# Swaps in an antibody against a TusA-related sulfurtransferase

Our target was a bacterial TusA-related sulfurtransferase: MAVKFEQTGDGAYSLDVRGYSCPHPQMYTKKALEKMAAGDVLTLQFDNPSSGESILAMCESSGNELIDRADGSDGSTWKIQKA

We began with this antibody Fv, numbered sequentially along each chain: VH: EVQLVESGGGLIQPGGSLRLSCAASGLTPRKNSFSWVRQAPGKGLEWVSVILDDEIIGYADSVKGRFTISRDNSKNTLYLQMNSLRAEDTAVYYCARLYFPYHSWGQGTLVTVSS VL: DIQMTQSPSSLSASVGDRVTITCQASQDIYKALNWYQQKPGKAPKLLIYDATSLHTGVPSRFSGSGSGTDFTFTISSLQPEDIATYYCQQAYDLTLTFGQGTRLEIK

Computed backbone of the complex, before any changes:
Amino acid sequence: MAVKFEQTGDGAYSLDVRGYSCPHPQMYTKKALEKMAAGDVLTLQFDNPSSGESILAMCESSGNELIDRADGSDGSTWKIQKA
Amino acid sequence: EVQLVESGGGLIQPGGSLRLSCAASGLTPRKNSFSWVRQAPGKGLEWVSVILDDEIIGYADSVKGRFTISRDNSKNTLYLQMNSLRAEDTAVYYCARLYFPYHSWGQGTLVTVSS
Amino acid sequence: DIQMTQSPSSLSASVGDRVTITCQASQDIYKALNWYQQKPGKAPKLLIYDATSLHTGVPSRFSGSGSGTDFTFTISSLQPEDIATYYCQQAYDLTLTFGQGTRLEIK
């Protein structure tokens, strides 16, 4: 599966990093957020269980906010708001 | 199965340039993230550079501005352009694929920087 | 850069022994840690990724544990073919730093 970063609406983006292990999920999430304006929302999909803590830590250190999360056995879908 | 073969190593004088190649076979058009790792004689592993599928590139501080990682997807080949070589760049250089279900390393190619 | 410190630098053990190698990160890297084996004259080989996950084809006597800053690599019953140098590597950020290595010999 290739990485897909796409704008899905005004101020809305999606990033799909399923099938990747560290450091891919957190590095692509960081790069995506750097391209976004303050207040924009990223819908992030990943399925590496180890990546969740790394992504959350990155959000906390950069001021970006986790505003929604859905975690399941098949992976996670999170929404992150750019600070 | 992905097989990696490095080439382009050799003896070069300080200040010289060298381009290493890593030929990959069995690759698909996706999941093509790679790293260059070097090992000086009798020493440990040192990360050199990484390229993730989507233009995300990193370099070790010791090589920034001197080394450039690149790829040619039509040839399934990864490159490391090494400029302004120094004696401390002497090492075996490995390429490694960063897709961990099928993680693999090449055999390495020796670069010797000596007057 | 994230510094990775391995202990011990070298180790001798007998066949059948339990072997433990530790790795400490200079900051929290969560579970983003890999372990590699390098036999003399050969390229490194991935054993464990994401701190605890065995790579395909790796014998079950190898295991990894830990999170945060402190990580442990264990061989439950040392075999003669396990003579190698072992490296940890952080995979938290793009600098992908290796530990110094631990050389393992058989008594």

Every structure and outcome here came from a structural model, so take them as plausible predictions that no experiment has checked.

## Light L94W

Let's start with light Leu94, which rested against the target's Met27. In the model, L94W seemed to diminish affinity sharply. No reliable pose emerged, so we could only guess that tryptophan was too bulky. The starting design remained our template, the best so far and the basis for the next mutant.

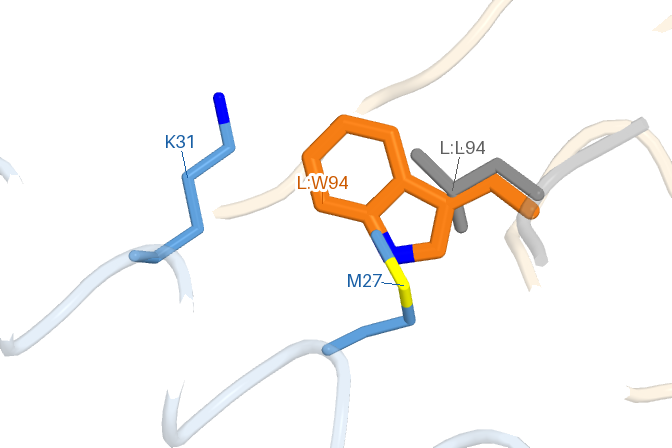
Light L94W, with the old side chain in gray, the new one in orange, and target Met27 and Lys31 in blue. Here and below, any dashes link polar atoms that lie close in one sampled model; a bond that most other predictions lack is treated as absent in the text.

## Heavy L52S/light L96W

Heavy Leu52 touched target His24 and Tyr28, while light Leu96 touched target Pro23. Following L52S/L96W, the target was predicted to be bound far worse than by the template. The binder's placement became uncertain. Lost hydrophobic contact or crowding by tryptophan could each have been responsible.

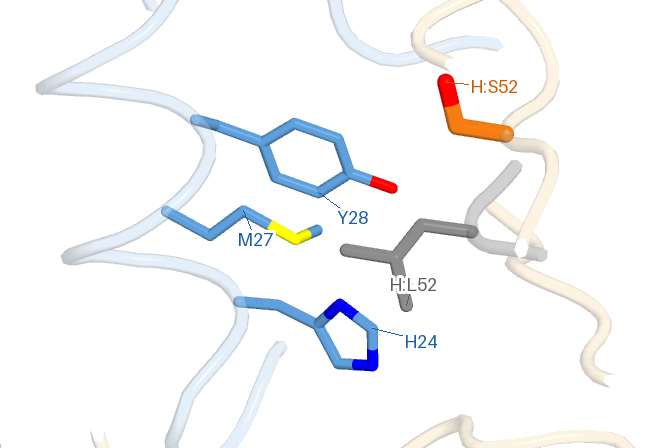
Heavy L52S beside target His24, Met27 and Tyr28.

## Heavy I56V/light L96V

These swaps shortened heavy Ile56, which lay against target Met27, Tyr28 and Lys31, and light Leu96, over target Pro23. For this mutant, expected binding was much weaker than the template's. The model found no convincing arrangement, perhaps because one or both valines fell short of the target.

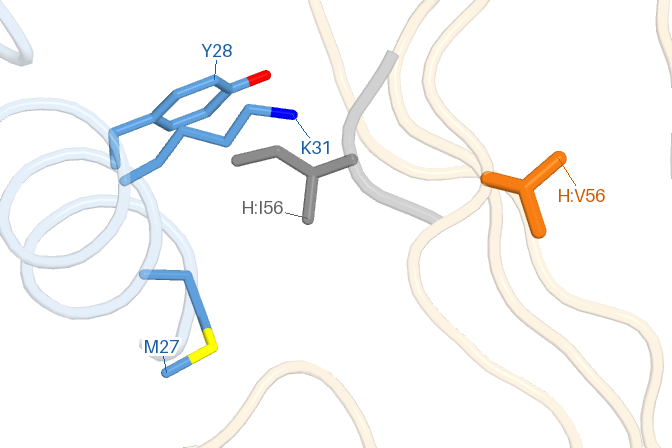
Heavy I56V, with the mutant laid onto the template's pose, near target Met27, Tyr28 and Lys31.

## Heavy D53Q

Heavy Asp53, in CDR-H2, hydrogen-bonded to target Tyr20. The modelled D53Q mutant looked like a far worse binder than the template. It had no dependable pose, but a longer, uncharged side chain may have fitted this spot poorly.

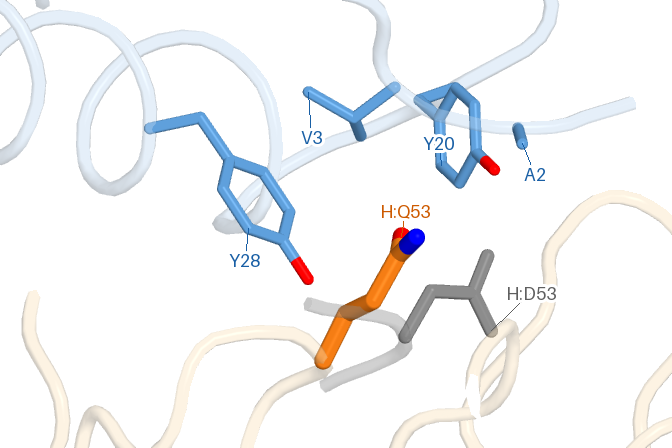
Heavy D53Q with target Ala2, Val3, Tyr20 and Tyr28.

## Light Y30F/L96F

Light Tyr30 lay along target Glu53, Ser54 and Ala57, and light Leu96 met target Pro23. With phenylalanine at both, predicted affinity came out about even with the template, which we kept. Both rings retained the old contacts, suggesting that the tyrosine hydroxyl was dispensable and that light position 96 could hold a modest ring.

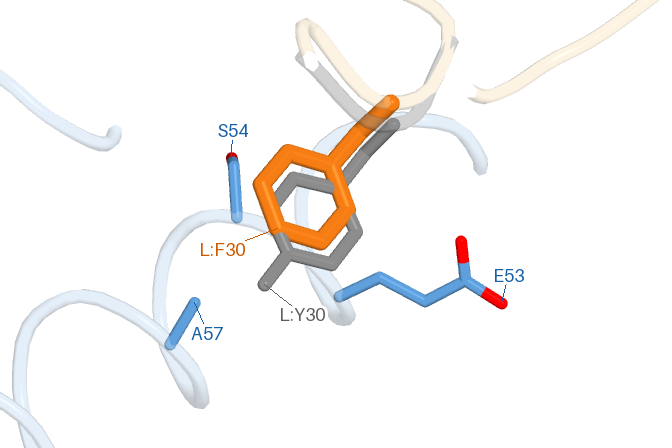
Light Y30F alongside target Glu53, Ser54 and Ala57.

## Heavy R30L/I56V

Heavy Arg30 touched target Met1, and heavy Ile56 met the target helix at Met27, Tyr28 and Lys31. We entered R30L/I56V as a predicted regression from the template. Neither new residue held a lasting contact, although heavy Asp53 picked up target Tyr28. Lost packing probably mattered, but we couldn't assign the cost to either swap.

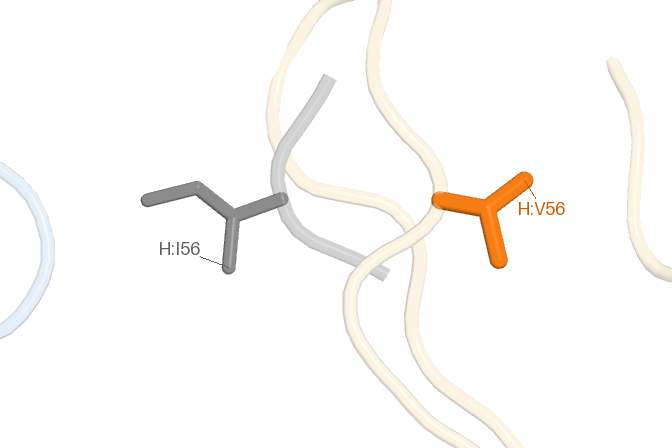
Heavy I56V, with the old binder laid onto the new pose and no target residue near enough to draw.

## Heavy K31E

Now consider a charge reversal in CDR-H1, where heavy Lys31 leaned on target Met1 and Tyr20. K31E seemed to enhance computed affinity, and this mutant became the template.

The glutamate itself had no steady partner. However, the backbone of heavy Arg30 gained a hydrogen bond to target Tyr20, heavy Tyr99 settled against that same ring, and heavy Ser33 hydrogen-bonded to target Tyr28. Replacing the lysine may have let these residues seat better.

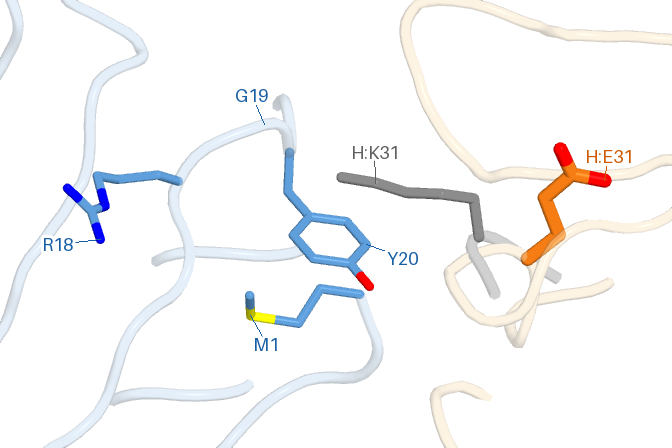
Heavy K31E near target Met1, Arg18, Gly19 and Tyr20.

## Heavy Y99G/F100G

Here two rings came out of CDR-H3: heavy Tyr99, which touched target Tyr20, and heavy Phe100, which touched target Ser21. Following Y99G/F100G, the target was predicted to be bound better than by the template, so both swaps were carried forward.

Heavy Gly99 only grazed target Ser21 and His24, but heavy Gly100 made a backbone hydrogen bond to Ser21. Heavy Leu52 gained one to target Tyr28, and light Asp50 reached target Ser21, while light Tyr92 lost target Ser54. A slimmer, more flexible loop probably brought its backbone closer.

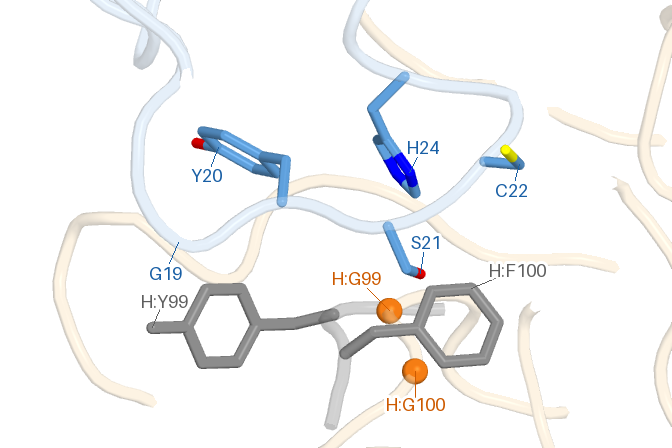
Heavy Y99G/F100G with target Gly19, Tyr20, Ser21, Cys22 and His24.

## Heavy D53F

By now heavy Asp53 rested on target Met1. For the D53F mutant, expected binding was far weaker than the template's. The ring reached target Val3, Tyr20 and Tyr28, while light Asp50 lost target Ser21. Those contacts hardly explained so large a drop. Together with D53Q, it suggested a need for something small or acidic.

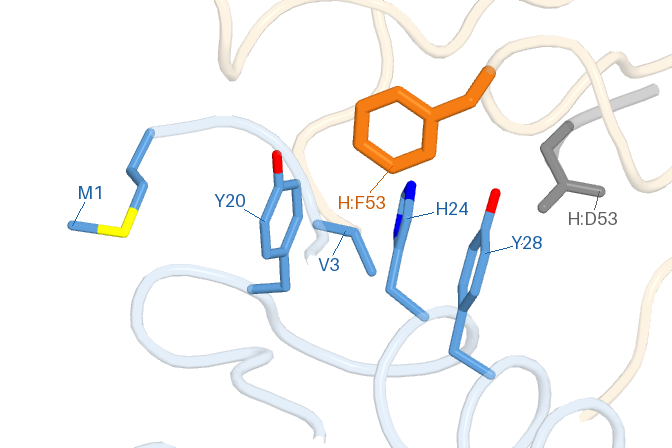
Heavy D53F among target Met1, Val3, Tyr20, His24 and Tyr28.

## Heavy L52F

Next door, heavy Leu52 covered target His24, Met27 and Tyr28, with a backbone hydrogen bond to Tyr28. In the prediction, L52F looked like a much worse binder than the template. The ring added target Pro23, but that bond disappeared and heavy Ile56 lost target Met27. The extra bulk may have disturbed the fit in this particular template.

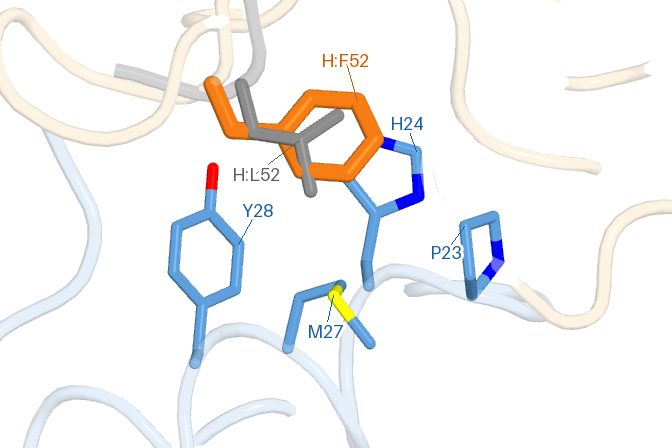
Heavy L52F facing target Pro23, His24, Met27 and Tyr28.

## Heavy G99N/Y102L

Back in CDR-H3, heavy Gly99 skimmed target Ser21 and His24, and heavy Tyr102 just brushed target Gly19. The predicted affinity of G99N/Y102L came out ahead, making it our template.

Heavy Asn99 lay against target Tyr20 and hydrogen-bonded to target Ser21, backbone to backbone, while heavy Leu102 made no persistent contact. Heavy Gly100 moved its backbone bond to target His24. Light Tyr49 left target Ser21, light Asp50 traded packing there for a hydrogen bond, and light Tyr92 regained target Ser54. This polar network plausibly helped, though neither swap was tested alone.

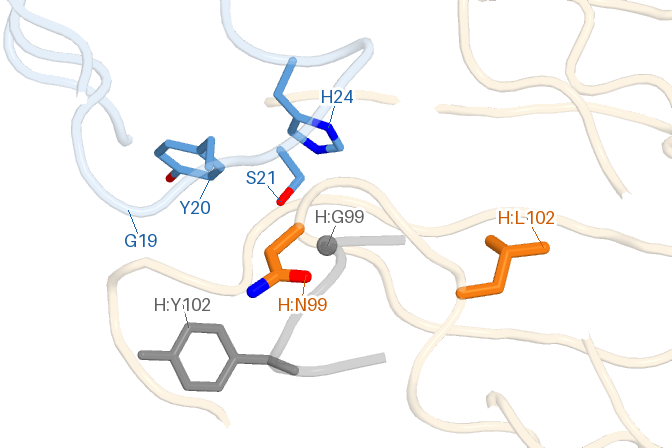
Heavy G99N/Y102L beside target Gly19, Tyr20, Ser21 and His24.

## Heavy L52F/light Y92L

Heavy Leu52 still covered target His24, Met27 and Tyr28, and light Tyr92 touched target Ser54. We entered L52F/Y92L as essentially no change in predicted binding, and kept the template.

Heavy Phe52 retained leucine's partners, and light Leu92 made a backbone hydrogen bond to target Gln26. Heavy Ile56 again lost target Met27, and light Asp50 lost its bond to target Ser21. Why was phenylalanine tolerated this time? Either Y92L or the altered CDR-H3 might have accommodated it.

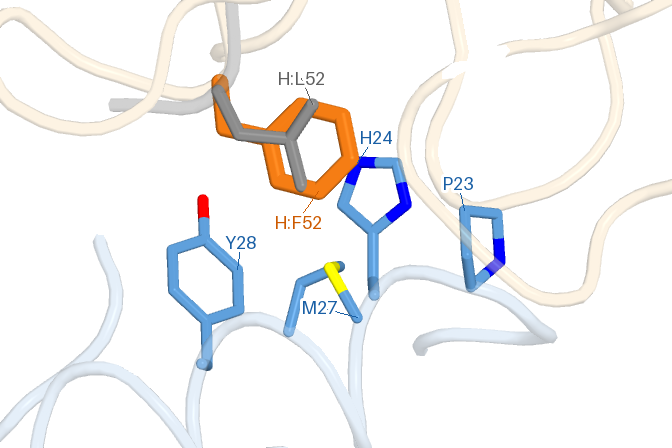
Heavy L52F with target Pro23, His24, Met27 and Tyr28.

## Heavy L98F/N99G

Heavy Leu98 touched target His24, and heavy Asn99 engaged target Tyr20 and Ser21. L98F/N99G seemed to diminish modelled affinity relative to the template.

Heavy Phe98 added target Pro23 and a backbone hydrogen bond to His24. Heavy Gly99 kept the backbone bond with target Ser21 but lost Tyr20. Light Asp50's bond to target Ser21 and light Tyr92's contact with target Ser54 also went, and these losses apparently outweighed the gains.

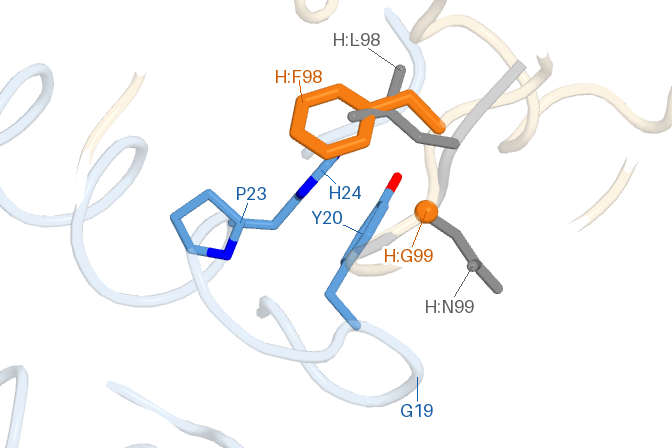
Heavy L98F/N99G near target Gly19, Tyr20, Pro23 and His24.

## Light Y30G/Y92F

Light Tyr30 and Tyr92 met another target helix, at Glu53 and Ser54 respectively. Following Y30G/Y92F, the target was predicted to be bound worse than by the template. Light Phe92 kept its contact, but light Gly30 scarcely reached target Glu53, and light Asp50's bond to target Ser21 vanished. Losing the ring was a possible cause, though not an isolated one.

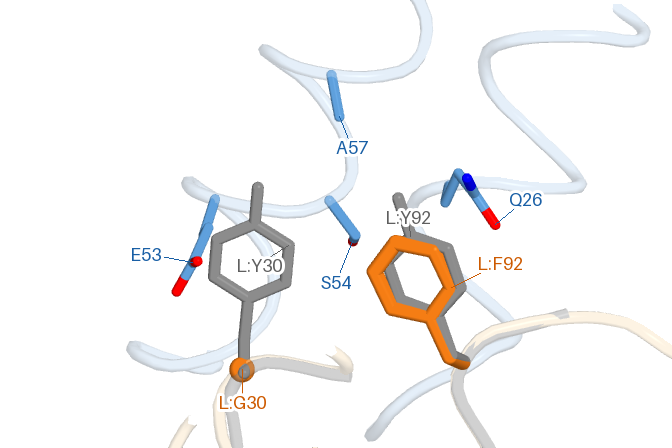
Light Y30G/Y92F with target Gln26, Glu53, Ser54 and Ala57.

## Heavy N99F/light Y30S

Heavy Asn99 held target Tyr20 and Ser21, while light Tyr30 leaned on target Glu53. For N99F/Y30S, expected binding was weaker than the template's.

Light Ser30 touched target Ser50 and hydrogen-bonded to Glu53. Heavy Phe99 kept target Tyr20 but lost the backbone bond with Ser21. Heavy Arg30's bond to target Tyr20 went too, as did packing by heavy Ser33 on target His24 and light Leu96 on target Pro23. Such scattered losses suggested a shifted interface.

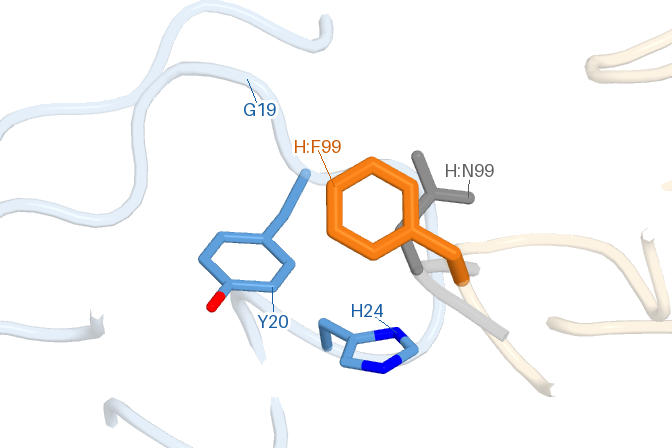
Heavy N99F beside target Gly19, Tyr20 and His24.

## Heavy G100L/light A91L

Heavy Gly100 made a backbone hydrogen bond to target His24, and light Ala91 sat against target Cys22. With leucine at both, the modelled mutant looked like a worse binder than the template.

Light Leu91 added target Pro23, and light Tyr92 gained a backbone bond to target Gln26. But heavy Leu100 merely brushed target Gly19 and Ser21, heavy Leu98 lost target His24, and heavy Arg30 lost its bonds to target Arg18 and Tyr20. Bulk at either site may have pushed the heavy loops away.

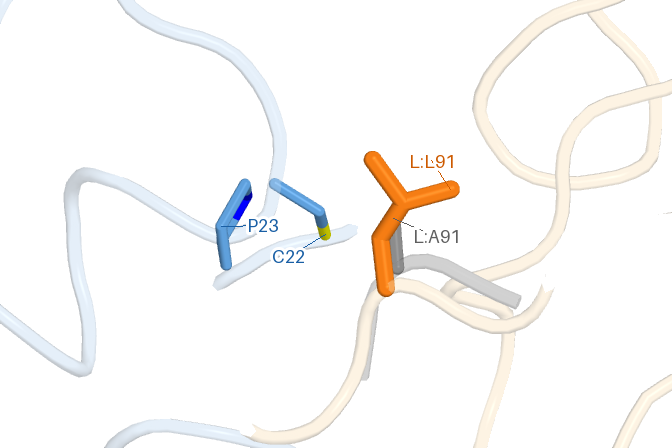
Light A91L next to target Cys22 and Pro23.

## Heavy K31E/Y99N/F100G/Y102L

The best design overall carried these swaps and an unchanged light chain: VH: EVQLVESGGGLIQPGGSLRLSCAASGLTPRENSFSWVRQAPGKGLEWVSVILDDEIIGYADSVKGRFTISRDNSKNTLYLQMNSLRAEDTAVYYCARLNGPLHSWGQGTLVTVSS VL: DIQMTQSPSSLSASVGDRVTITCQASQDIYKALNWYQQKPGKAPKLLIYDATSLHTGVPSRFSGSGSGTDFTFTISSLQPEDIATYYCQQAYDLTLTFGQGTRLEIK

It was predicted to bind far better than the starting design, although confidence in its interface was only moderate.

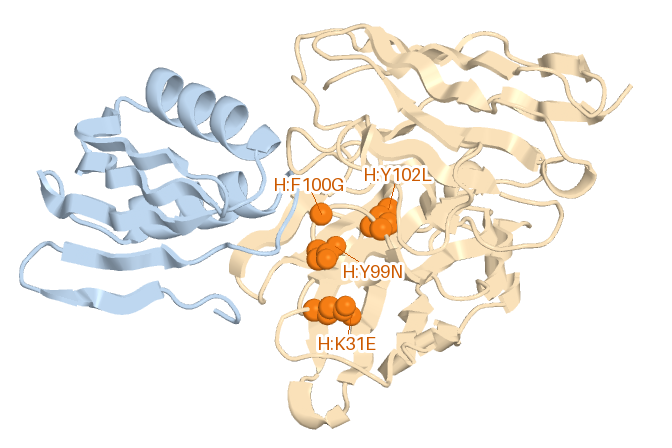
The whole final complex, with the target pale blue, the binder pale orange and the side chains that differ from the start as orange spheres.

So what did the predictions favor? Along target Tyr20 to His24, they favored backbone hydrogen bonds from a slim CDR-H3, with asparagine at heavy 99 and glycine at heavy 100. Heavy Arg30, heavy Ser33 and light Asp50 supplied further hydrogen bonds, and glutamate was preferred to lysine at heavy 31.

Across target Cys22 to Lys31, they favored fitted hydrophobic side chains: heavy Leu52 and Ile56, and light Ala91, Leu94 and Leu96. They also leaned toward aspartate at heavy 53 and a ring at light 30, against target Glu53.

They argued against enlarging heavy 53 or putting tryptophan at light 94. Less certainly, because those swaps came in pairs, they disfavored shortening heavy 56 or adding bulk at heavy 98 to 100 and light 91. A side chain that reached more of the target often left its neighbors holding less.